# Side-chain changes in a minibinder against a Streptomyces ATP/GTP-binding protein

Target, an ATP/GTP-binding protein from Streptomyces: MCPLAAAGAAAAGALAGGPQTFWAETAPVATVDPAQLAQEALDKMTLRGPDIGITPRPGGKGVVGMPVWMWTTKSAETYGPNSASASAGGVTVTATARVKRIVWSMGDGASVTCTTAGTPYKTSYGKRNSPDCGHRYSKPSSTEPGGRFHVSATSTWQVDWEVDGGGESGELSETRTSDVDINVAEVQVLN

Starting minibinder, 92 residues: MDEKKVEKKIKKVFREELKKFGFIPEDDDEENEELTPHVKFEEDGVTISLPEGHLAAALLFITLKHLPEAWMFIEDGNFIIVGAKEDAEKLL

Modelled complex:
Amino acid sequence: MCPLAAAGAAAAGALAGGPQTFWAETAPVATVDPAQLAQEALDKMTLRGPDIGITPRPGGKGVVGMPVWMWTTKSAETYGPNSASASAGGVTVTATARVKRIVWSMGDGASVTCTTAGTPYKTSYGKRNSPDCGHRYSKPSSTEPGGRFHVSATSTWQVDWEVDGGGESGELSETRTSDVDINVAEVQVLN
Amino acid sequence: MDEKKVEKKIKKVFREELKKFGFIPEDDDEENEELTPHVKFEEDGVTISLPEGHLAAALLFITLKHLPEAWMFIEDGNFIIVGAKEDAEKLL
């Protein structure tokens, strides 16, 4: 009889007379791989591509030569930090994910690497360039198949993990991509 | 800043320039909603909008002439001009 095995893992028939089945508090714990727990913690997170902000908005048309501002909303799912833990066999691993950079493929052959979330545009800025994440188109999007520039923003997530209580630690890397199409028009001034 | 005064000035500037382009008769004193910009003020910004139609070149020229630091784009068939309130105030 092993009635106390469940009662705090202590009572694998510690005393009791008579024959007893194995009553150890637990079966021997399988060797726990902290890197596997880190992957489990990562799998609990929802990590997304950027929540794209861009000028012009996807329903409008930009004008050639006007500044384009790119950014993402900063949330746990789009920029971080995001965190989760996983446990097995008395070992807990905590992982923390943050976006390290965003690479913007602008659809005109250019790529822009931004190491910030970008600065959201506001009307008072006028035609200023973005201070940290921007672009300018030199030709209209009508030169592209479908008449739009296909913009792709790829976040690189840096995931740092460590065993709670110290010891082993490590890193993982993940990418996520978001896409948007934008129109950019050329406007000629009549003399 | 007196937003009503600035708004009135913006509308006047656009009206006079559209007359010069020939979209409004020189002797026309009536407002036409399609040819009168809508002006919206924000904390430190201003948005000016007007239906684009065949007016895009005129609107671009007017903007570059009078509001050279403004940003411009097209949305939902409107030509949209955005900038700082202090720049719009200089029209007074």

The site draws on three stretches of the target. The first runs from Thr55 to Pro67 and mixes basic and hydrophobic residues in strands and loops. The second, Tyr121 to Lys127, is largely polar and partly helical. The third is the C-terminal tail, Val187 to Asn191.

All structures and outcomes here are computed from models of the interface, and none is measured. Each round makes one mutation in the parent, the best design up to that point.

Round 1. Binder glutamate 69, in a loop, goes to alanine. The starting design cannot be placed reliably on the target, so the glutamate's partners are unknown. When this mutation enters the parent, predicted binding declines. The variant's placement is also uncertain, so contacts offer no explanation, and the glutamate stays.

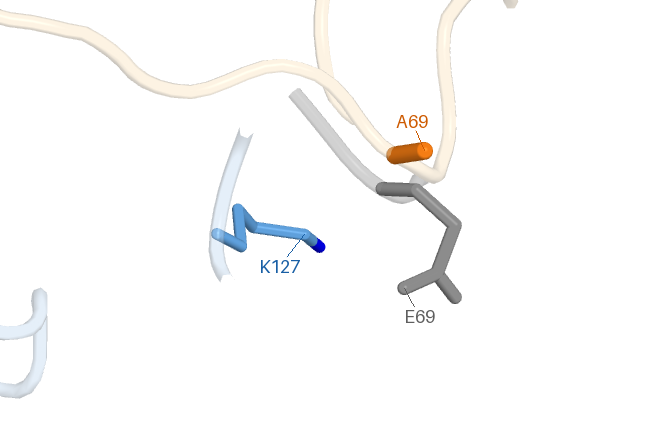
Glutamate 69 to alanine with target Lys127, showing the old side chain in gray, the new one in orange and the target in blue. Each close-up shows one of several predicted models, with close polar atoms joined by dashes; the text follows the consensus of the predictions, so the two can differ.

Round 2. Glycine 83, in the binder's fourth strand and likewise without assignable contacts, goes to leucine. The effect on modelled binding is essentially nothing. There is still no dependable complex to interpret, and the parent stands.

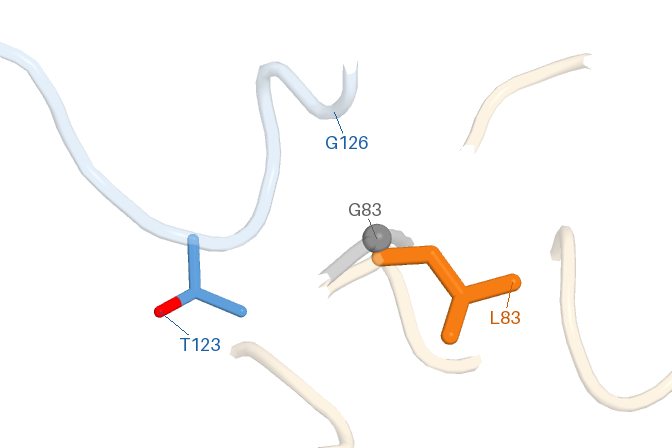
Glycine 83 to leucine, with target Thr123 and Gly126.

Round 3. Tryptophan 71, in the binder's third strand, goes to phenylalanine. The tryptophan's partners are also unknown. The mutation is expected to strengthen the complex greatly, and it is carried forward. The binder now takes a well-defined position, with Phe71 against target Met66, Pro67, Tyr121, Gly126 and Lys127. The smaller ring probably fits between two stretches of the site where the broad indole cannot.

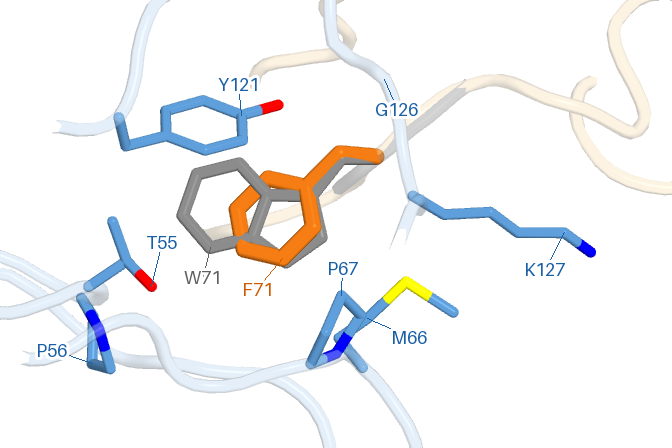
Tryptophan 71 to phenylalanine, with target Met66, Pro67, Tyr121 and Lys127.

Round 4. Phenylalanine 73, on the same strand and grazing target Lys61, Gly62 and Val63, goes to tyrosine. Placed in the parent, this leaves computed binding about where it was, and it is not kept. The tyrosine brushes target Arg57, Lys61 and Val63, apparently too loosely for its added hydroxyl to matter.

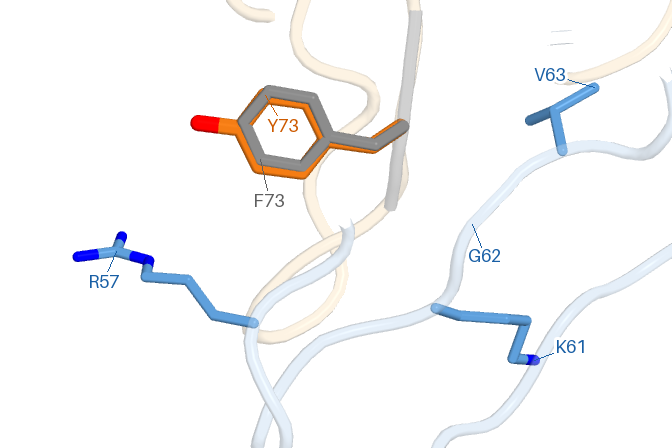
Phenylalanine 73 to tyrosine, with target Arg57, Lys61, Gly62 and Val63.

Round 5. Alanine 57, in the binder's second helix and in light contact with target Val187, Gln188 and Val189, goes to glycine. With this mutation, predicted binding improves, and the variant becomes the parent. Gly57 forms a backbone-to-backbone hydrogen bond with target Leu190. Binder Phe21 now rests against target Leu190 and Asn191, and binder Phe61 also reaches Leu190. Glycine usually costs helix stability, but losing the methyl seems to let the target's tail settle closer.

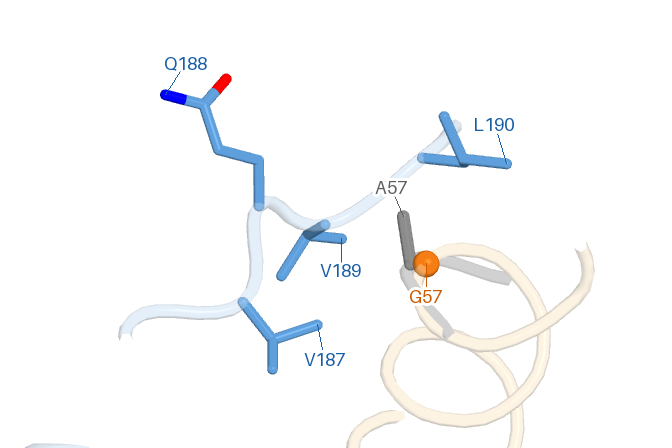
Alanine 57 to glycine, with target Val187 through Leu190.

Round 6. The binder's neighboring alanine 58, which only skims target Leu190, goes to leucine. What this does to modelled binding is reduce it, so the alanine stays. The leucine presses on Leu190 and binder Ala84 gains contact with target Ser124, but binder Phe21 loses its hold on Leu190. The added bulk may displace a better partner for the tail.

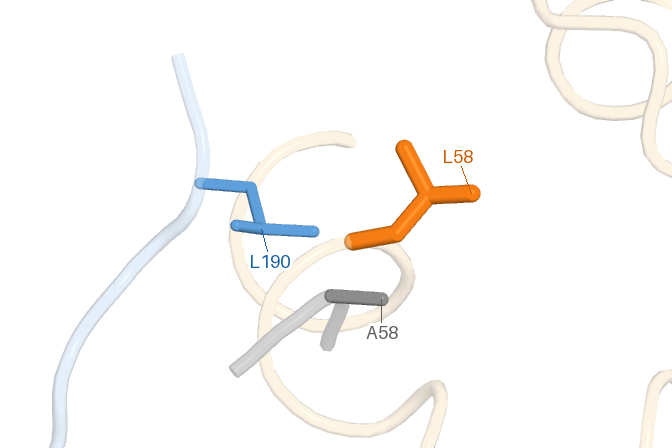
Alanine 58 to leucine, with target Leu190.

Round 7. Alanine 84, in the binder's fourth strand and just within reach of target Thr123 and Ser124, goes to asparagine. This is expected to weaken the complex, and it is dropped. The asparagine lies against Ser124 without gaining a hydrogen bond, so its amide may give up water with nothing in return.

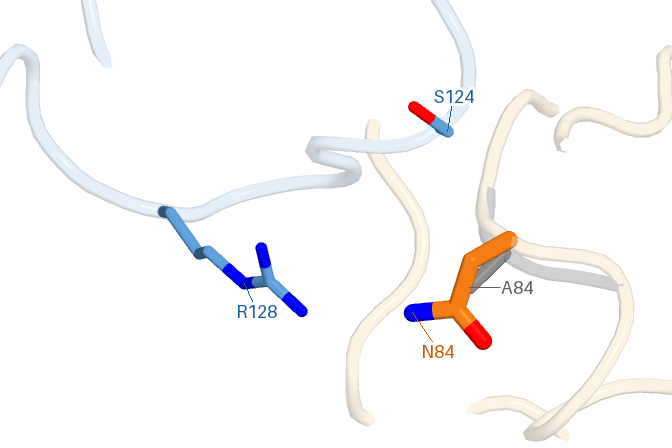
Alanine 84 to asparagine, with target Ser124 and Arg128.

Round 8. Binder phenylalanine 71, seated among target Met66, Pro67, Tyr121, Gly126 and Lys127, goes to arginine. The mutation leaves predicted binding roughly level, and the parent keeps phenylalanine. Arginine still lies along Tyr121, Gly126 and Lys127, and it hydrogen-bonds to target Thr55 and the Pro67 backbone. These polar bonds plausibly offset the lost packing against Met66 and Pro67.

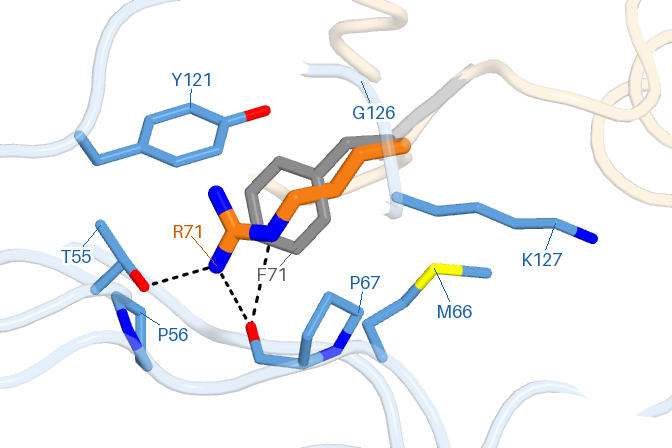
Phenylalanine 71 to arginine, with target Thr55, Met66, Pro67, Tyr121 and Lys127.

Round 9. The same phenylalanine 71, bridging the target's Met66 and Tyr121 stretches, goes to valine. When valine is introduced, computed binding falls sharply, and the parent stands. Valine retains target Met66, Pro67, Gly126 and Lys127 but misses Tyr121. Phenylalanine and arginine both reach that tyrosine, which suggests that the position needs length without tryptophan's width.

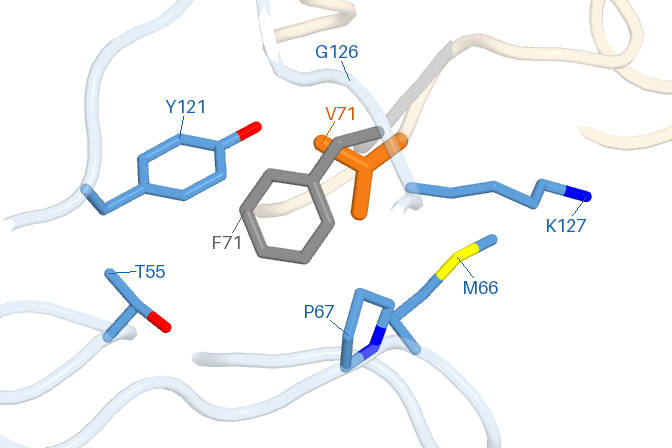
Phenylalanine 71 to valine, with target Met66, Pro67, Tyr121, Gly126 and Lys127.

Round 10. Aspartate 44, in a binder loop, goes to alanine. The aspartate forms a salt bridge with target Lys122 and sits against target Ser124, to which it hydrogen-bonds. The effect on predicted binding is a large reduction, so the aspartate stays. Alanine keeps only a faint contact with Ser124, and losing both polar interactions is the likely cause.

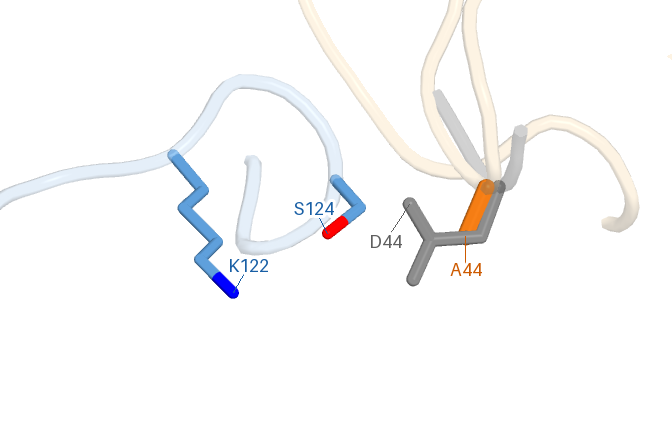
Aspartate 44 to alanine, with target Lys122 and Ser124.

Round 11. Binder glycine 57, bonded through its backbone to target Leu190, goes to phenylalanine. This is expected to weaken the complex severely, and it is set aside. The ring meets target Gln188 and Val189, but the backbone bond disappears. Binder Phe21 also parts from target Leu190 and Asn191, and binder Leu60 from Val189. Taken with the alanine result, this suggests that a side chain here holds the tail away.

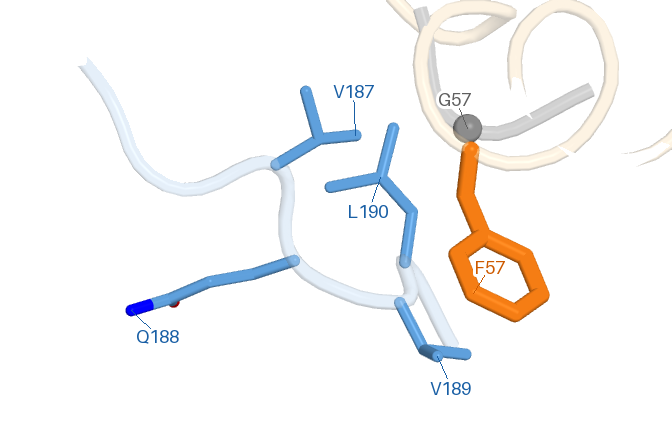
Glycine 57 to phenylalanine, with target Val187 through Leu190.

Round 12. Phenylalanine 21, in the binder's first helix and resting on target Leu190 and Asn191, goes to leucine. In the parent, this leaves modelled binding much as it was, and it is not adopted. Leucine only grazes Asn191, but binder Phe23 picks up Leu190 and may compensate.

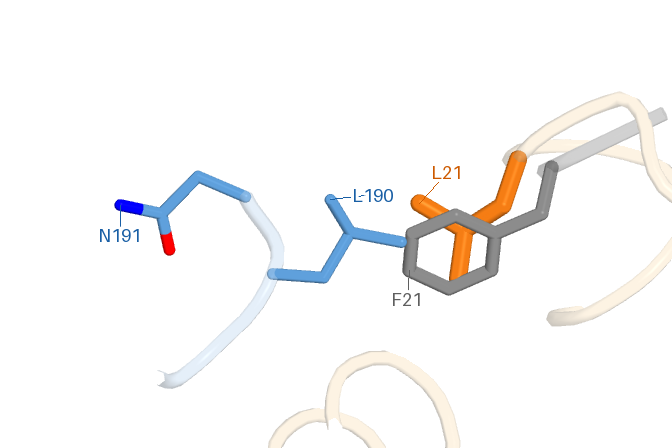
Phenylalanine 21 to leucine, with target Leu190 and Asn191.

Round 13. Binder aspartate 44, the partner of target Lys122 and Ser124, goes to asparagine. With the amide in place, predicted binding declines, and the parent is unchanged. Despite its similar size, asparagine makes neither the salt bridge nor the hydrogen bond and merely brushes Ser124. Both neutral replacements fall short, so the negative charge appears to matter.

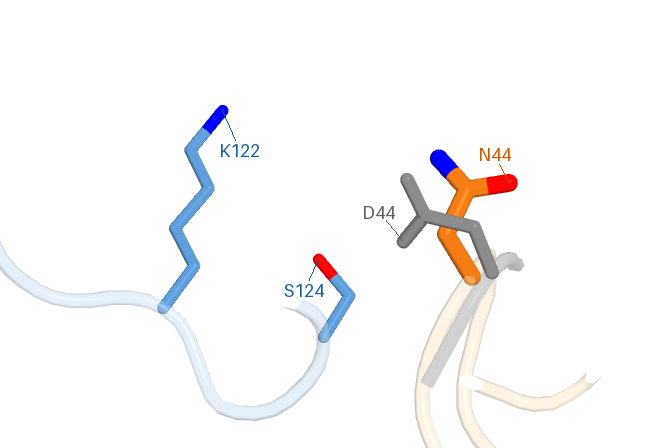
Aspartate 44 to asparagine, with target Lys122 and Ser124.

Round 14. Phenylalanine 61, in the binder's second helix and lying against target Val189 and Leu190, goes to methionine. This does essentially nothing to computed binding, and phenylalanine stays. Methionine covers the same two residues, which may be enough. However, the binder loses its Gly57 backbone bond, its Phe21 contact with target Asn191 and its Leu60 contact with Val189, so the contacts do not fully explain the even result.

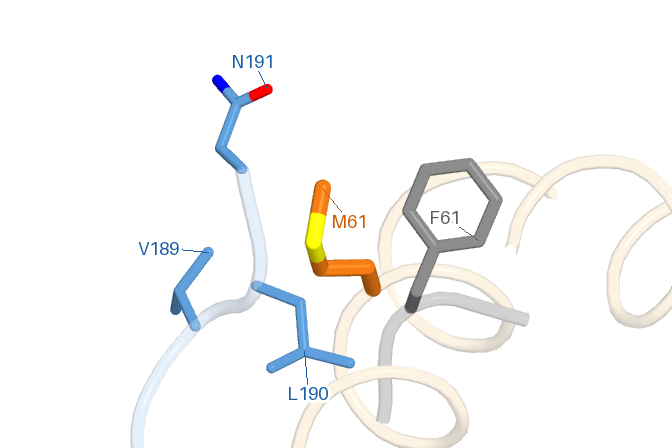
Phenylalanine 61 to methionine, with target Val189, Leu190 and Asn191.

Round 15. Valine 82, in the binder's fourth strand and set against target Tyr121 and Thr123, goes to glutamine. This is expected to strengthen the complex, and it is carried forward. Glutamine gives up Tyr121 but stays against Thr123 and hydrogen-bonds to it, while binder Ala84 settles onto target Ser124. An amide probably suits the threonine's hydroxyl better than a purely hydrophobic side chain does.

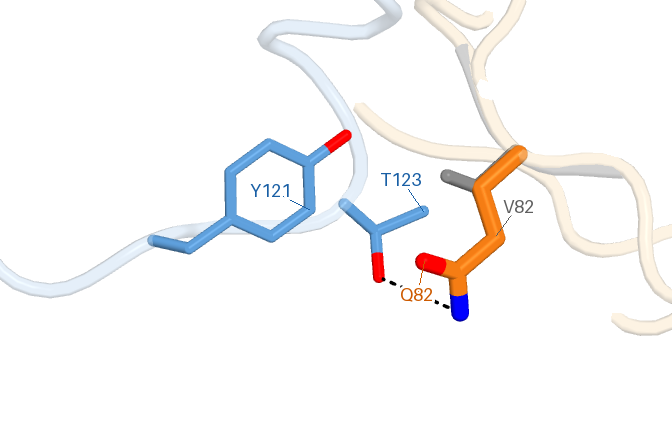
Valine 82 to glutamine, with target Tyr121 and Thr123.

Round 16. Binder phenylalanine 73, now in loose contact with target Arg57, Lys61, Gly62 and Val63, goes to glutamine. The mutation leaves predicted binding about where it was, and the parent stands. Glutamine skims target Pro56, Arg57, Lys61 and Val63. As with tyrosine, the result suggests that this side chain contributes little to the interface.

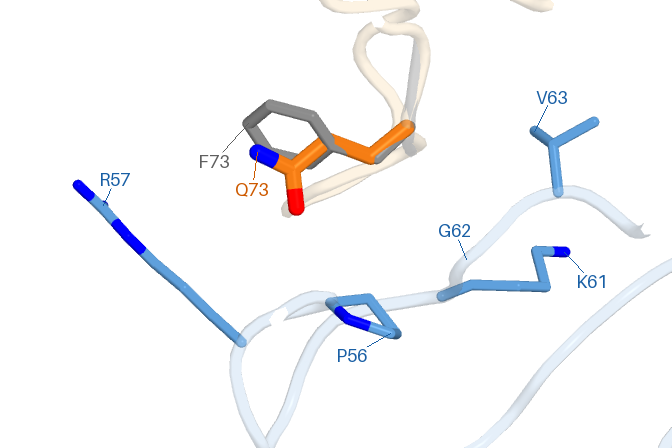
Phenylalanine 73 to glutamine, with target Pro56, Arg57, Lys61 and Val63.

Round 17. Leucine 60, in the binder's second helix and touching target Val187 and Val189, goes to lysine. When lysine is introduced, modelled binding improves, and the variant becomes the parent. Lysine keeps both valine contacts and adds a hydrogen bond to the Val187 backbone. Its methylenes likely do the leucine's work while its amine supplies the extra bond.

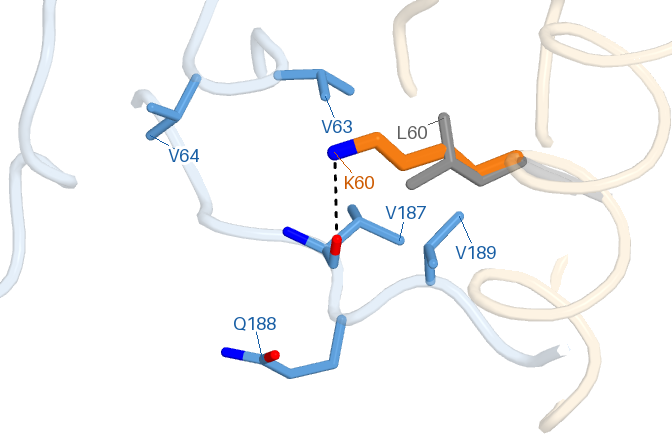
Leucine 60 to lysine, with target Val63, Val64, Val187, Gln188 and Val189.

The best design overall combines tryptophan 71 to phenylalanine, alanine 57 to glycine, valine 82 to glutamine and leucine 60 to lysine. Its predicted binding is far better than that of the starting design, and its interface is modelled with confidence.

Final sequence: MDEKKVEKKIKKVFREELKKFGFIPEDDDEENEELTPHVKFEEDGVTISLPEGHLAGALKFITLKHLPEAFMFIEDGNFIIQGAKEDAEKLL

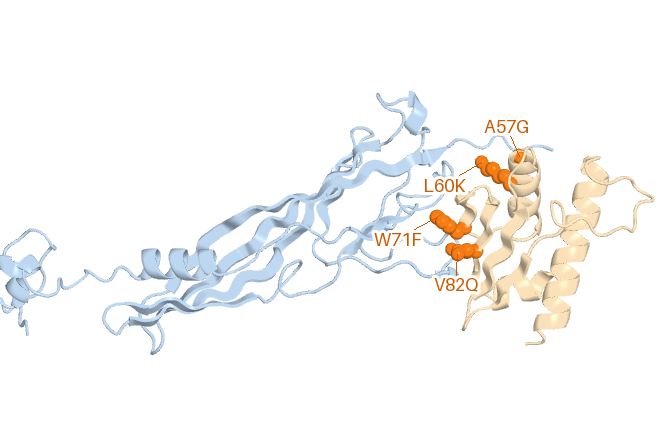
The whole final complex, with the target in pale blue, the binder in pale orange and the side chains that differ from the start as orange spheres.

Between target Met66 and Tyr121, the predictions favor a side chain at binder position 71 that reaches the tyrosine. Phenylalanine and arginine serve about equally, while tryptophan and valine fare far worse. Along the target's polar stretch, they favor aspartate at binder position 44 for Lys122 and Ser124, a hydrogen-bonding glutamine at 82 for Thr123, and alanine over asparagine at 84.

Against the target's tail, the predictions favor leaving room on the binder helix, with glycine at 57 and alanine at 58, and avoiding bulk at either. Nearby, they favor lysine at 60, which combines packing with a bond to the target backbone. Either phenylalanine or methionine supplies the hydrophobic contact at 61, and binder positions 21 and 73 tolerate the replacements tried.

The final model also uses the binder's backbone, with hydrogen bonds from Pro68 and Glu69 to target Lys127, from Ile74 to target Lys61 and from Gly83 to target Thr123. Binder Glu42 hydrogen-bonds to that same threonine, binder Glu75 forms a salt bridge with target Arg57, and binder Met72 lies against target Met66. No round tests these contacts in a reliably placed complex, so their individual contributions to predicted binding are unknown.